# Changing a nanobody against Oxynema cytosine deaminase

The surface in question on cytosine deaminase from Oxynema combines a β-strand, a neighbouring helix and the loops around them. It offers a binder backbone groups for hydrogen bonding, nonpolar side chains for packing and a scattering of charges.

Target sequence: MVFGSLYPFLAAIEPLPEAEILVVEGWLPDYALEAALAQFDRGNYRQLVTTGLPLARGSYLVEYRDFATLAAATLAAVGADRDRLVAVPGPAVMKDRTYASAVALREWSIATGTEVRAIDLISLGPHTRRSWLLFQLALSEIDVSVGAIAVEPMDYDPQRWWQSSAGVRSVISETIAYLYARFFQGTI

The binder is a 125-residue nanobody, with three loops, CDR1, CDR2 and CDR3, mounted on a framework.

Starting sequence: EVQLQASGGGFVQPGGSLRLSCAASGYTFSIFAMGWFRQAPGKEREFVSAIDRYGGEYTYYADSVKGRFTISRDNSKNTVYLQMNSLRAEDTATYYCAPFYGVPYSTSTANYKYWGQGTQVTVSS

Backbone model:
Amino acid sequence: MVFGSLYPFLAAIEPLPEAEILVVEGWLPDYALEAALAQFDRGNYRQLVTTGLPLARGSYLVEYRDFATLAAATLAAVGADRDRLVAVPGPAVMKDRTYASAVALREWSIATGTEVRAIDLISLGPHTRRSWLLFQLALSEIDVSVGAIAVEPMDYDPQRWWQSSAGVRSVISETIAYLYARFFQGTI
Amino acid sequence: EVQLQASGGGFVQPGGSLRLSCAASGYTFSIFAMGWFRQAPGKEREFVSAIDRYGGEYTYYADSVKGRFTISRDNSKNTVYLQMNSLRAEDTATYYCAPFYGVPYSTSTANYKYWGQGTQVTVSS
């Protein structure tokens, strides 16, 4: 049935064996950041990288003014190896925010001279397919392969996503957003 | 191509002052924190100071330079500065600038490739 295959399609789990860097989107909730650290500890990644844009609310009142830096600080607080932890913040943009984060990662690789052939991207549930596409698009300019690892969301049951407003909103909106990115925002 | 041009070094007596500048190009300067690093002959490159991308609200200093050095930046000129006061013989090194990607809890330089030539600072009587 199409409904039974939609969630697994969107919430992709296709890591690359050769991935050298684990990238996690910094807007993810704390439980997903902890899952990213667990993946980092299980794998052979040399760096754990957070991405994210400036906070849209309260940024003047907090020490960490963007999601990348905030997520990196969170990871350090829960035990991540600080010498292998890198925050890559992106610019303040109001649209195409996921793509802007991916471009910032590309710019980081260029600016540091970090030679990377493959990364794994951690994102949350159905958002993963779209983030994966957009990171592939941005990183194709420097010939970097991108794997994907979806973390399971905790605000609805993924196996019964149609039985809650949170699940329906997540799956349907990300399906639409993915199709838009796939066919109108750029080529595959 | 990334280019990092550090300048402003020279010979100075202990207690003296120098102001270093670093012009950056080849990447989007305003979205990255910037750091100063130094390397004495026969030693590993070490962290000196860093400044956030927001124009200096958050600055960081190695303990050995705290209170004596001041980092600043001008995003309109793609330039980071290091004001060095009360210089000591142990401050003698080649000074480099680089995009700084460490969080407040990490000063690792393991992934930096583009260091430029740096600028020599020599503090002696």

All structures and binding outcomes here are computer predictions, not measurements. Numbering runs sequentially along each chain rather than following an antibody scheme. Each variant is made from, and compared with, the best design so far, called the parent.

## Y105I

Y105I in the binder is expected to lower affinity for the target. This CDR3 change replaces an aromatic ring and its hydroxyl with a smaller, branched hydrocarbon. Neither the starting design nor the variant can be placed reliably on the target, so contacts cannot explain the loss.

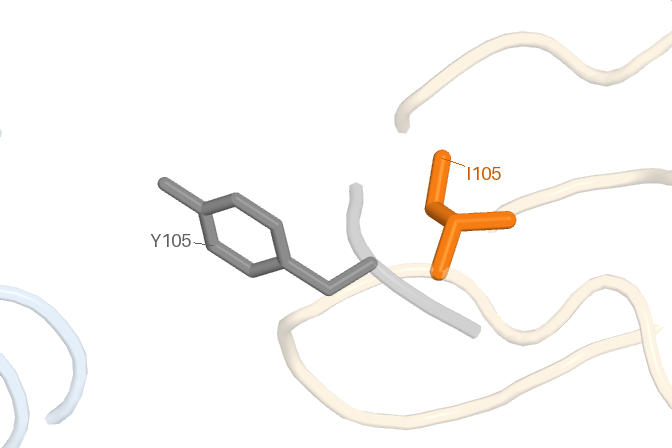
Y105I, with the old binder laid onto the new pose, the old side chain gray and the new one orange; target residues, blue in these close-ups, are too distant to appear. The close-ups each come from a single predicted structure, whose polar contacts are dashed; the text follows the consensus of the predictions, so the two can differ.

## Y27S

Compared with the parent, the Y27S variant ranks lower for predicted binding. Serine keeps a hydroxyl at this CDR1 position but gives up the ring. With both poses uncertain, it is unclear whether that ring serves the interface or the loop itself.

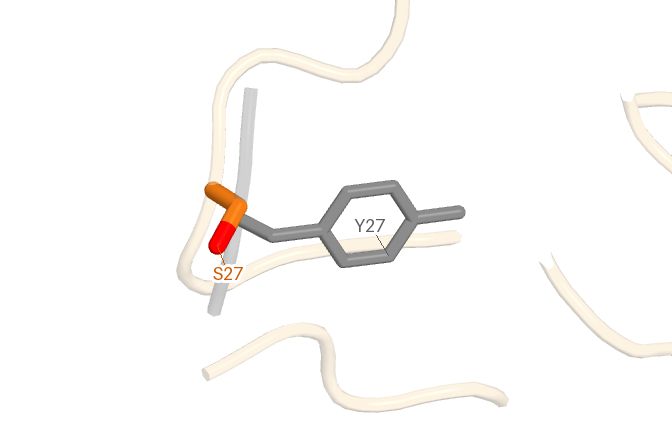
Y27S, with the old binder laid onto the new pose and no target residue near enough to draw.

## F32R + Y101I

For F32R + Y101I, the affinity prediction points down. CDR1 gains a positive charge in place of a nonpolar ring, and CDR3 trades tyrosine for isoleucine. No dependable pose emerges, and the loss cannot be assigned to either change.

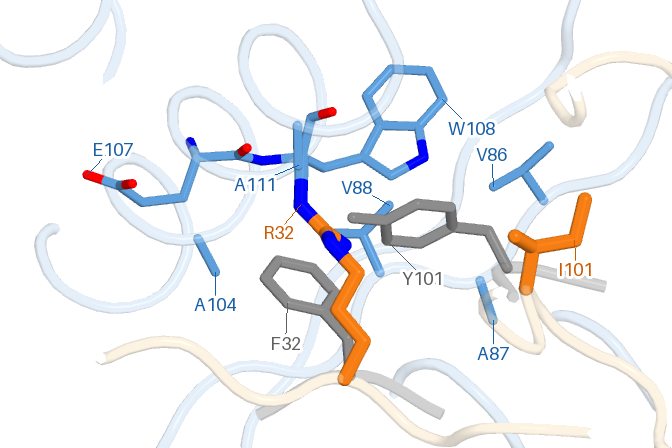
Y101I and F32R beside target V86, A87, V88, A104, E107, W108 and A111.

## F32L + S108R

As a variant of the parent, F32L + S108R is predicted to be a weaker binder. Leucine keeps the CDR1 position hydrophobic, while arginine adds length and charge to CDR3. The binding geometry remains unresolved, leaving the cause open.

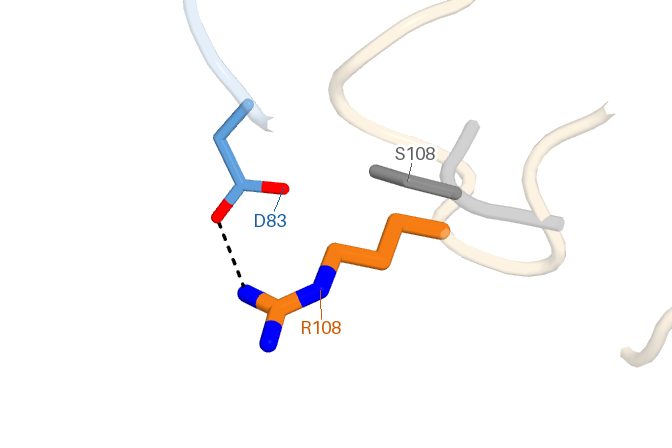
S108R near target D83, with the old binder laid onto the new pose.

## Y58N

Y58N is expected to leave affinity roughly intact. A small amide seems to do about as well as a ring at this CDR2 position, although neither design has a trustworthy pose. The change is not kept.

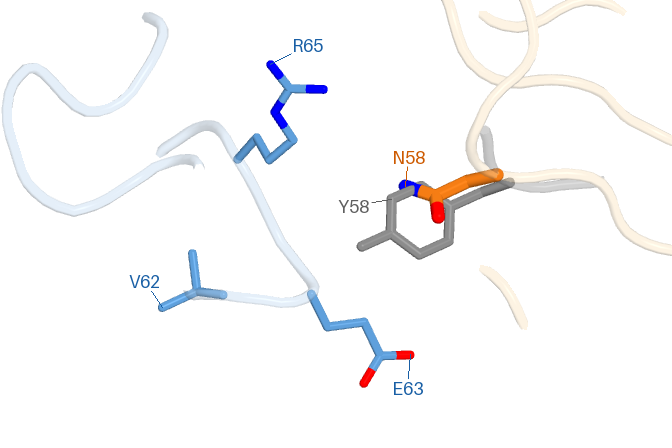
Y58N beside target V62, E63 and R65.

## Y105E + Y114H

Set against the parent, Y105E + Y114H ranks lower for modelled binding. Two CDR3 tyrosines give way to an acid and a smaller, more polar ring. There are again no reliable contacts to interpret, and the starting design remains the parent.

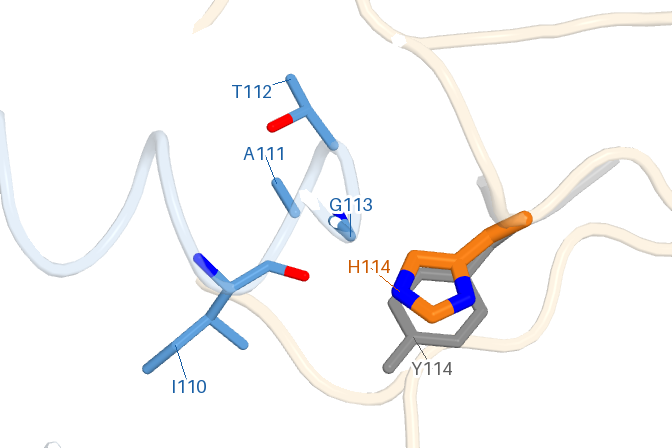
Y114H beside target I110, A111, T112 and G113.

## Y101N + T107N

With Y101N + T107N, predicted affinity rises sharply. The binder now has a well-defined position on the target. In CDR3, N101 rests against target V86, A87 and W108, and its backbone hydrogen-bonds to the backbone of A87. Binder N107 only grazes target D83.

A backbone bond needs no particular side-chain group, so the shorter asparagine may simply let the loop approach the target's strand. That is an inference, and the benefit belongs to the pair. Both changes are carried forward.

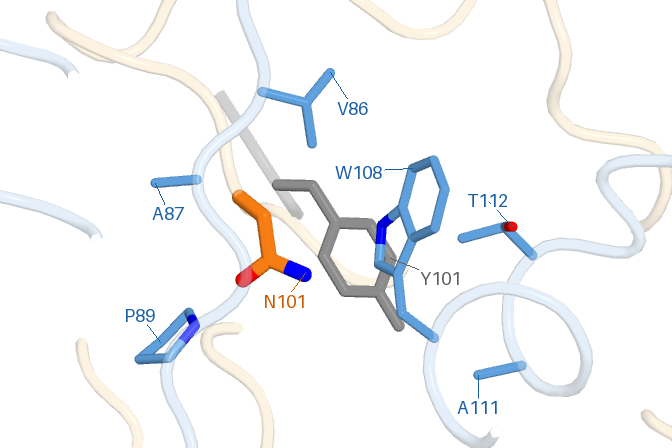
Y101N among target V86, A87, P89, W108, A111 and T112.

## R53S + P104Y

R53S + P104Y is predicted to be a far weaker binder than its parent. Beforehand, R53 in CDR2 hydrogen-bonds to the backbone of target G90, and P104 in CDR3 brushes target R82. Afterwards, the binder can no longer be placed with confidence. Serine lacks arginine's reach, and removing proline loosens a loop's backbone, so either change could be responsible. Neither is kept.

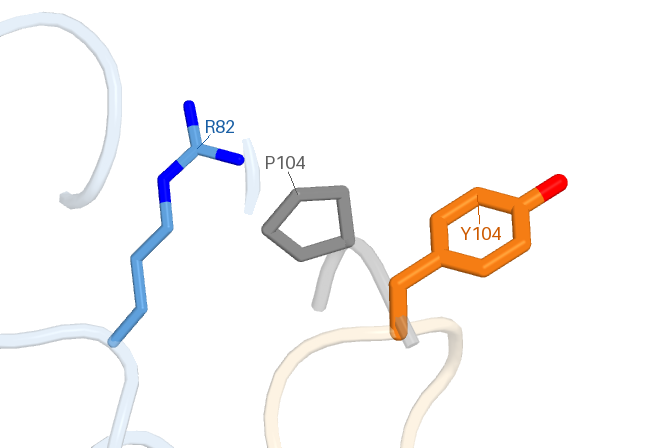
P104Y next to target R82.

## F100W + Y105G

F100W + Y105G is expected to raise affinity greatly. Neither original CDR3 residue holds a consistent contact with the target, and their replacements make only light ones: W100 with target W108, and G105 with target R82 and D83.

The clearer gains lie elsewhere. Binder Y60, in the framework, forms a hydrogen bond to target E63, and the backbone of binder P104 forms one to target R82. A larger ring and a flexible glycine may together reshape CDR3 and let the binder seat better. This variant becomes the parent.

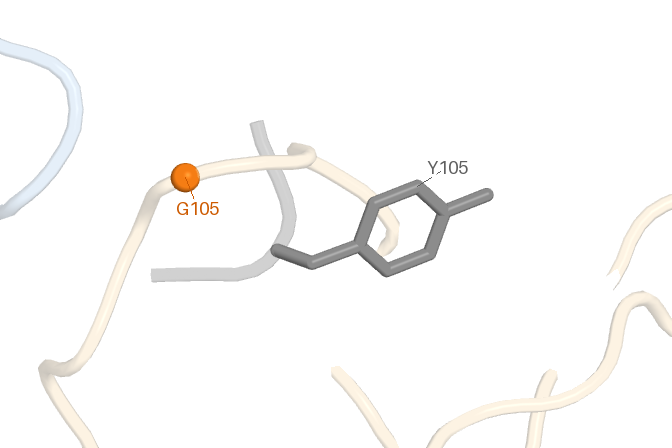
Y105G, with the old binder laid onto the new pose and no target residue within drawing range.

## R53Y + W100F

Benchmarked against the parent, R53Y + W100F ranks far lower for predicted binding. Like the arginine, binder Y53 lies against target P89 and hydrogen-bonds to the G90 backbone. Returning to F100 removes the faint contact with target W108.

Farther away, binder V2 leaves target I110, and binder T28 and Y60 lose their hydrogen bonds to target E107 and E63, respectively. This suggests a shift across the interface, which inspecting only the changed residues would miss. The parent stays.

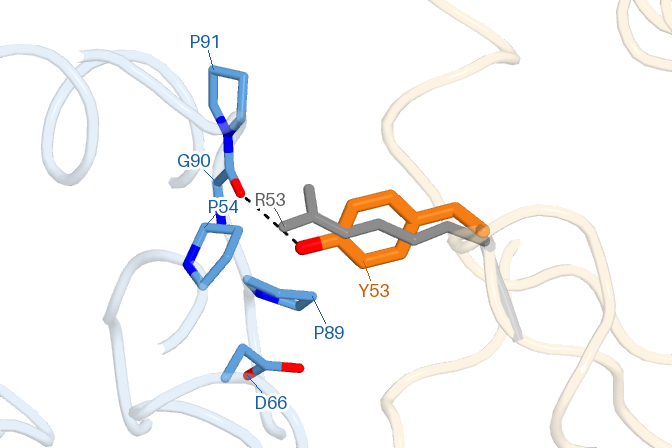
R53Y among target P54, D66, P89, G90 and P91.

## I31L

The affinity prediction for I31L points up. In CDR1, isoleucine contacts only target A104, whereas leucine also reaches target G90, P91 and E107. Binder S106 gains a hydrogen bond to target D83 as well.

The two side chains have the same atoms, but leucine branches one carbon farther from the backbone. That shape appears to fit better between the target's loop and helix. I31L is carried forward.

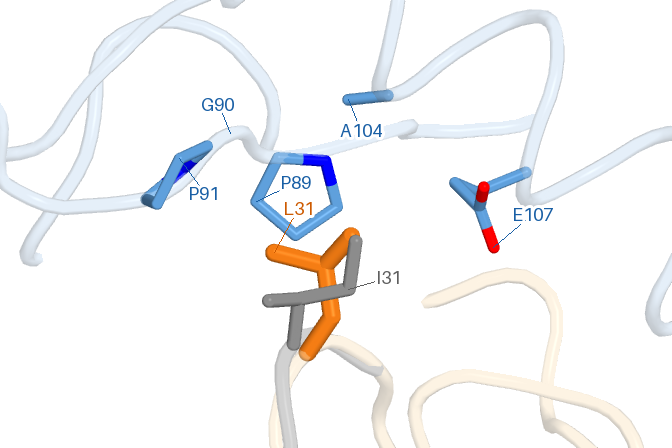
I31L among target P89, G90, P91, A104 and E107.

## E57S + K113G

E57S + K113G is modelled as about as effective a binder as the parent. In CDR2, the salt bridge from E57 to target R65 becomes a hydrogen bond from serine. In CDR3, removing the lysine side chain costs a salt bridge to target E115 and packing against target G113, but the backbone bond to target T112 survives.

Binder N101 gains a hydrogen bond to the target L85 backbone, while binder V2 leaves target A111 and binder S106 loses its bond to target D83. The salt bridges may be worth little overall, as is common where water competes for charges. The parent is retained.

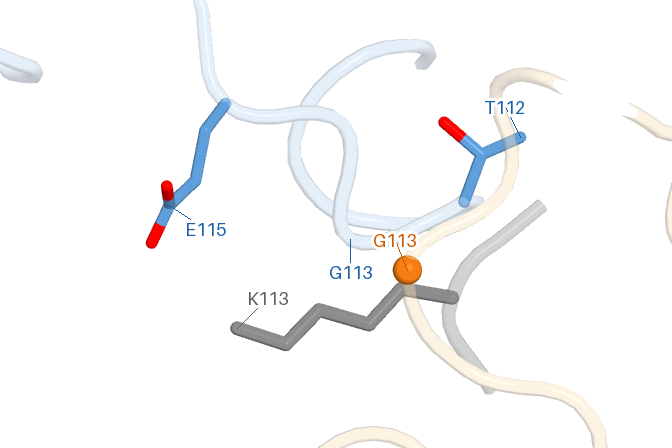
K113G beside target T112, G113 and E115.

## A33S

A33S is expected to lower affinity for the target. Neither alanine nor serine keeps up a target contact at this CDR1 position. However, nearby binder L31 loses its packing against target G90 and A104. The bond from binder S106 to target D83 also goes, while binder N101 gains one to the target L85 backbone.

The added hydroxyl may disturb how CDR1 sits, displacing the leucine. Alanine stays.

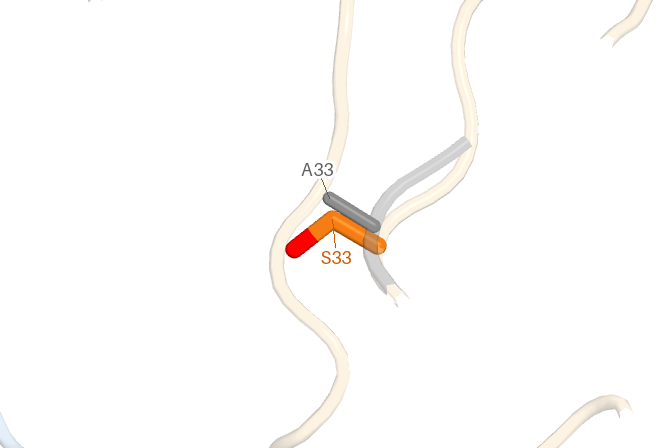
A33S, with no target residue close enough to show.

## L31I + R53L

Next to the parent, L31I + R53L ranks much lower for computed binding. Binder I31 keeps target E107 but loses G90, P91 and A104. Binder L53 still meets target P89, but its hydrocarbon side chain cannot hydrogen-bond to the G90 backbone.

Binder Y54 gains packing with target P54 and D66, and binder Y58 with target R65. Meanwhile, binder V2, Y60 and P99 lose their respective interactions with target I110, E63 and W108. Undoing I31L probably contributes to the drop, though its share is unknown. Both changes are discarded.

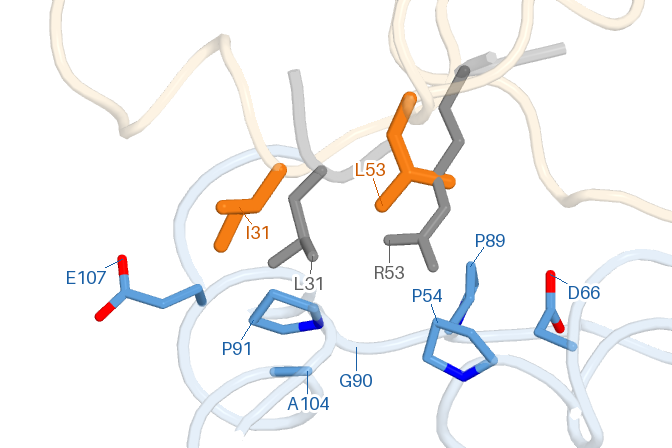
L31I and R53L among target P54, D66, P89, G90, P91, A104 and E107.

## R53W + N111R

With R53W + N111R, predicted affinity falls steeply. Binder W53 spreads over target P54, P89, G90 and P91 but lacks arginine's hydrogen bond. In CDR3, N111 bonds to target R46 and, through its backbone, to target T114, whereas R111 finds no lasting partner.

Binder Y58 adds interactions with target V62 and R65, and binder P104 with target Y64. Yet binder L31 slips off target G90 and A104, and binder Y60 loses its bond to target E63. The new packing apparently fails to repay what is displaced, and the parent stands.

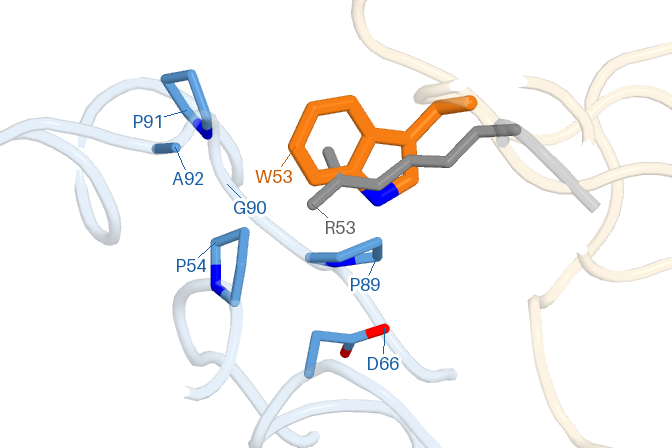
R53W among target P54, D66, P89, G90, P91 and A92.

## K113G

On its own, K113G is predicted to give a binder roughly equal to the parent. The backbone bond to target T112 again persists, while the contacts with target G113 and E115 disappear. Binder N101 gains a bond to the target L85 backbone, and binder N111 loses its bond to target R46. This isolated change suggests that the lysine side chain is dispensable, but it brings no advantage and is not adopted.

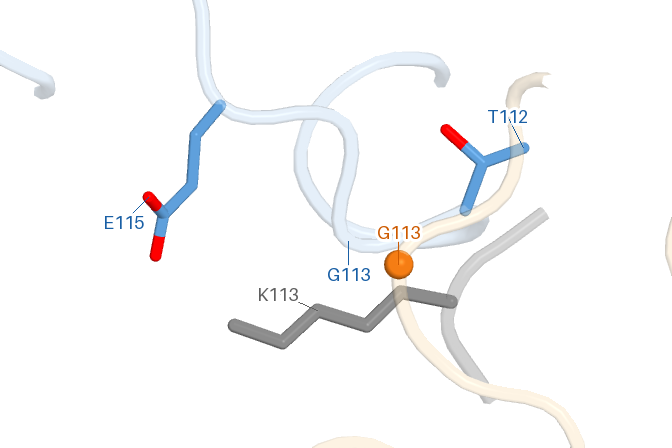
K113G with target T112, G113 and E115.

## G55S

G55S is expected to leave affinity essentially unchanged. Neither residue engages the target consistently, although binder N101 picks up the bond to the target L85 backbone. CDR2 seems to have room for a small side chain here. The parent keeps its glycine.

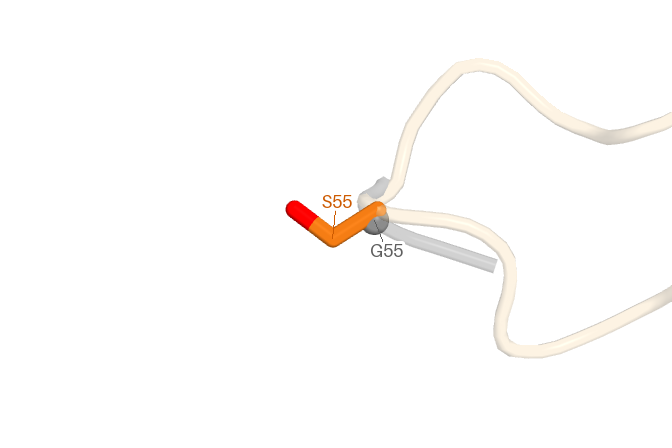
G55S, with no target residue near enough to appear.

## A110E + K113G

Against the parent, A110E + K113G ranks about level for predicted binding. Position 110 in CDR3 has no stable target contact as alanine or glutamate. Binder G113 again keeps only the backbone bond to target T112. Binder N101 gains its bond to target L85, and binder V2 leaves target A111. Since K113G alone is also neutral, the added acid appears tolerated. Neither change is kept.

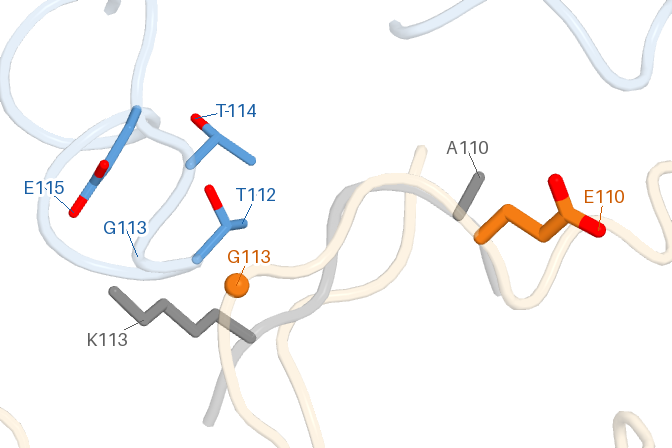
K113G and A110E beside target T112, G113, T114 and E115.

## The resulting design

The best design overall carries I31L + F100W + Y101N + Y105G + T107N and ranks far above the starting nanobody for predicted binding. Its interface is modelled with confidence.

Final sequence: EVQLQASGGGFVQPGGSLRLSCAASGYTFSLFAMGWFRQAPGKEREFVSAIDRYGGEYTYYADSVKGRFTISRDNSKNTVYLQMNSLRAEDTATYYCAPWNGVPGSNSTANYKYWGQGTQVTVSS

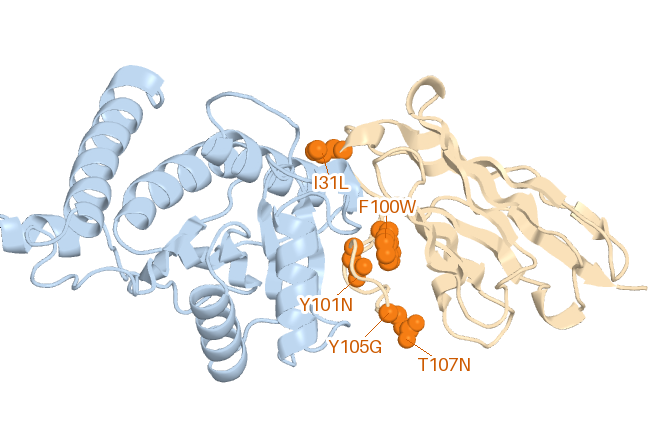
The whole final complex, with the target pale blue, the binder pale orange and the side chains that differ from the start as orange spheres.

## What this target wants from a binder

Along the target's strand, the predictions favor a CDR3 that comes close enough to pair backbones. Binder N101 bonds to target A87, V103 lies against target R82, L85 and V86, and the small polar S106, N107 and S108 gather around target D83. The favored changes come as pairs, N101 with N107 and bulky W100 with flexible G105, and the latter pair probably acts through loop shape.

On the target's helix, the modelled interface is largely hydrophobic and aromatic. Binder V2, Y27, F32, P99, Y112 and Y114 cover the stretch from target E107 to T112. Leucine is favored over isoleucine at binder position 31, where it spans the gap from this helix to target G90 and P91.

In CDR2, the predictions favor keeping arginine at 53, long enough to lie against target P89 and bond to the G90 backbone. Every variant replacing it fares far worse, though each carries a second change. The hydrogen bond from binder Y60 to target E63 also looks worth preserving, since it appears with a large predicted gain and vanishes in several large losses.

Binder positions 55, 57, 110 and 113 tolerate the changes tried, even where a salt bridge is lost. The predictions argue against serine in place of binder A33, and against accepting extra packing in one spot at the expense of established contacts across the interface.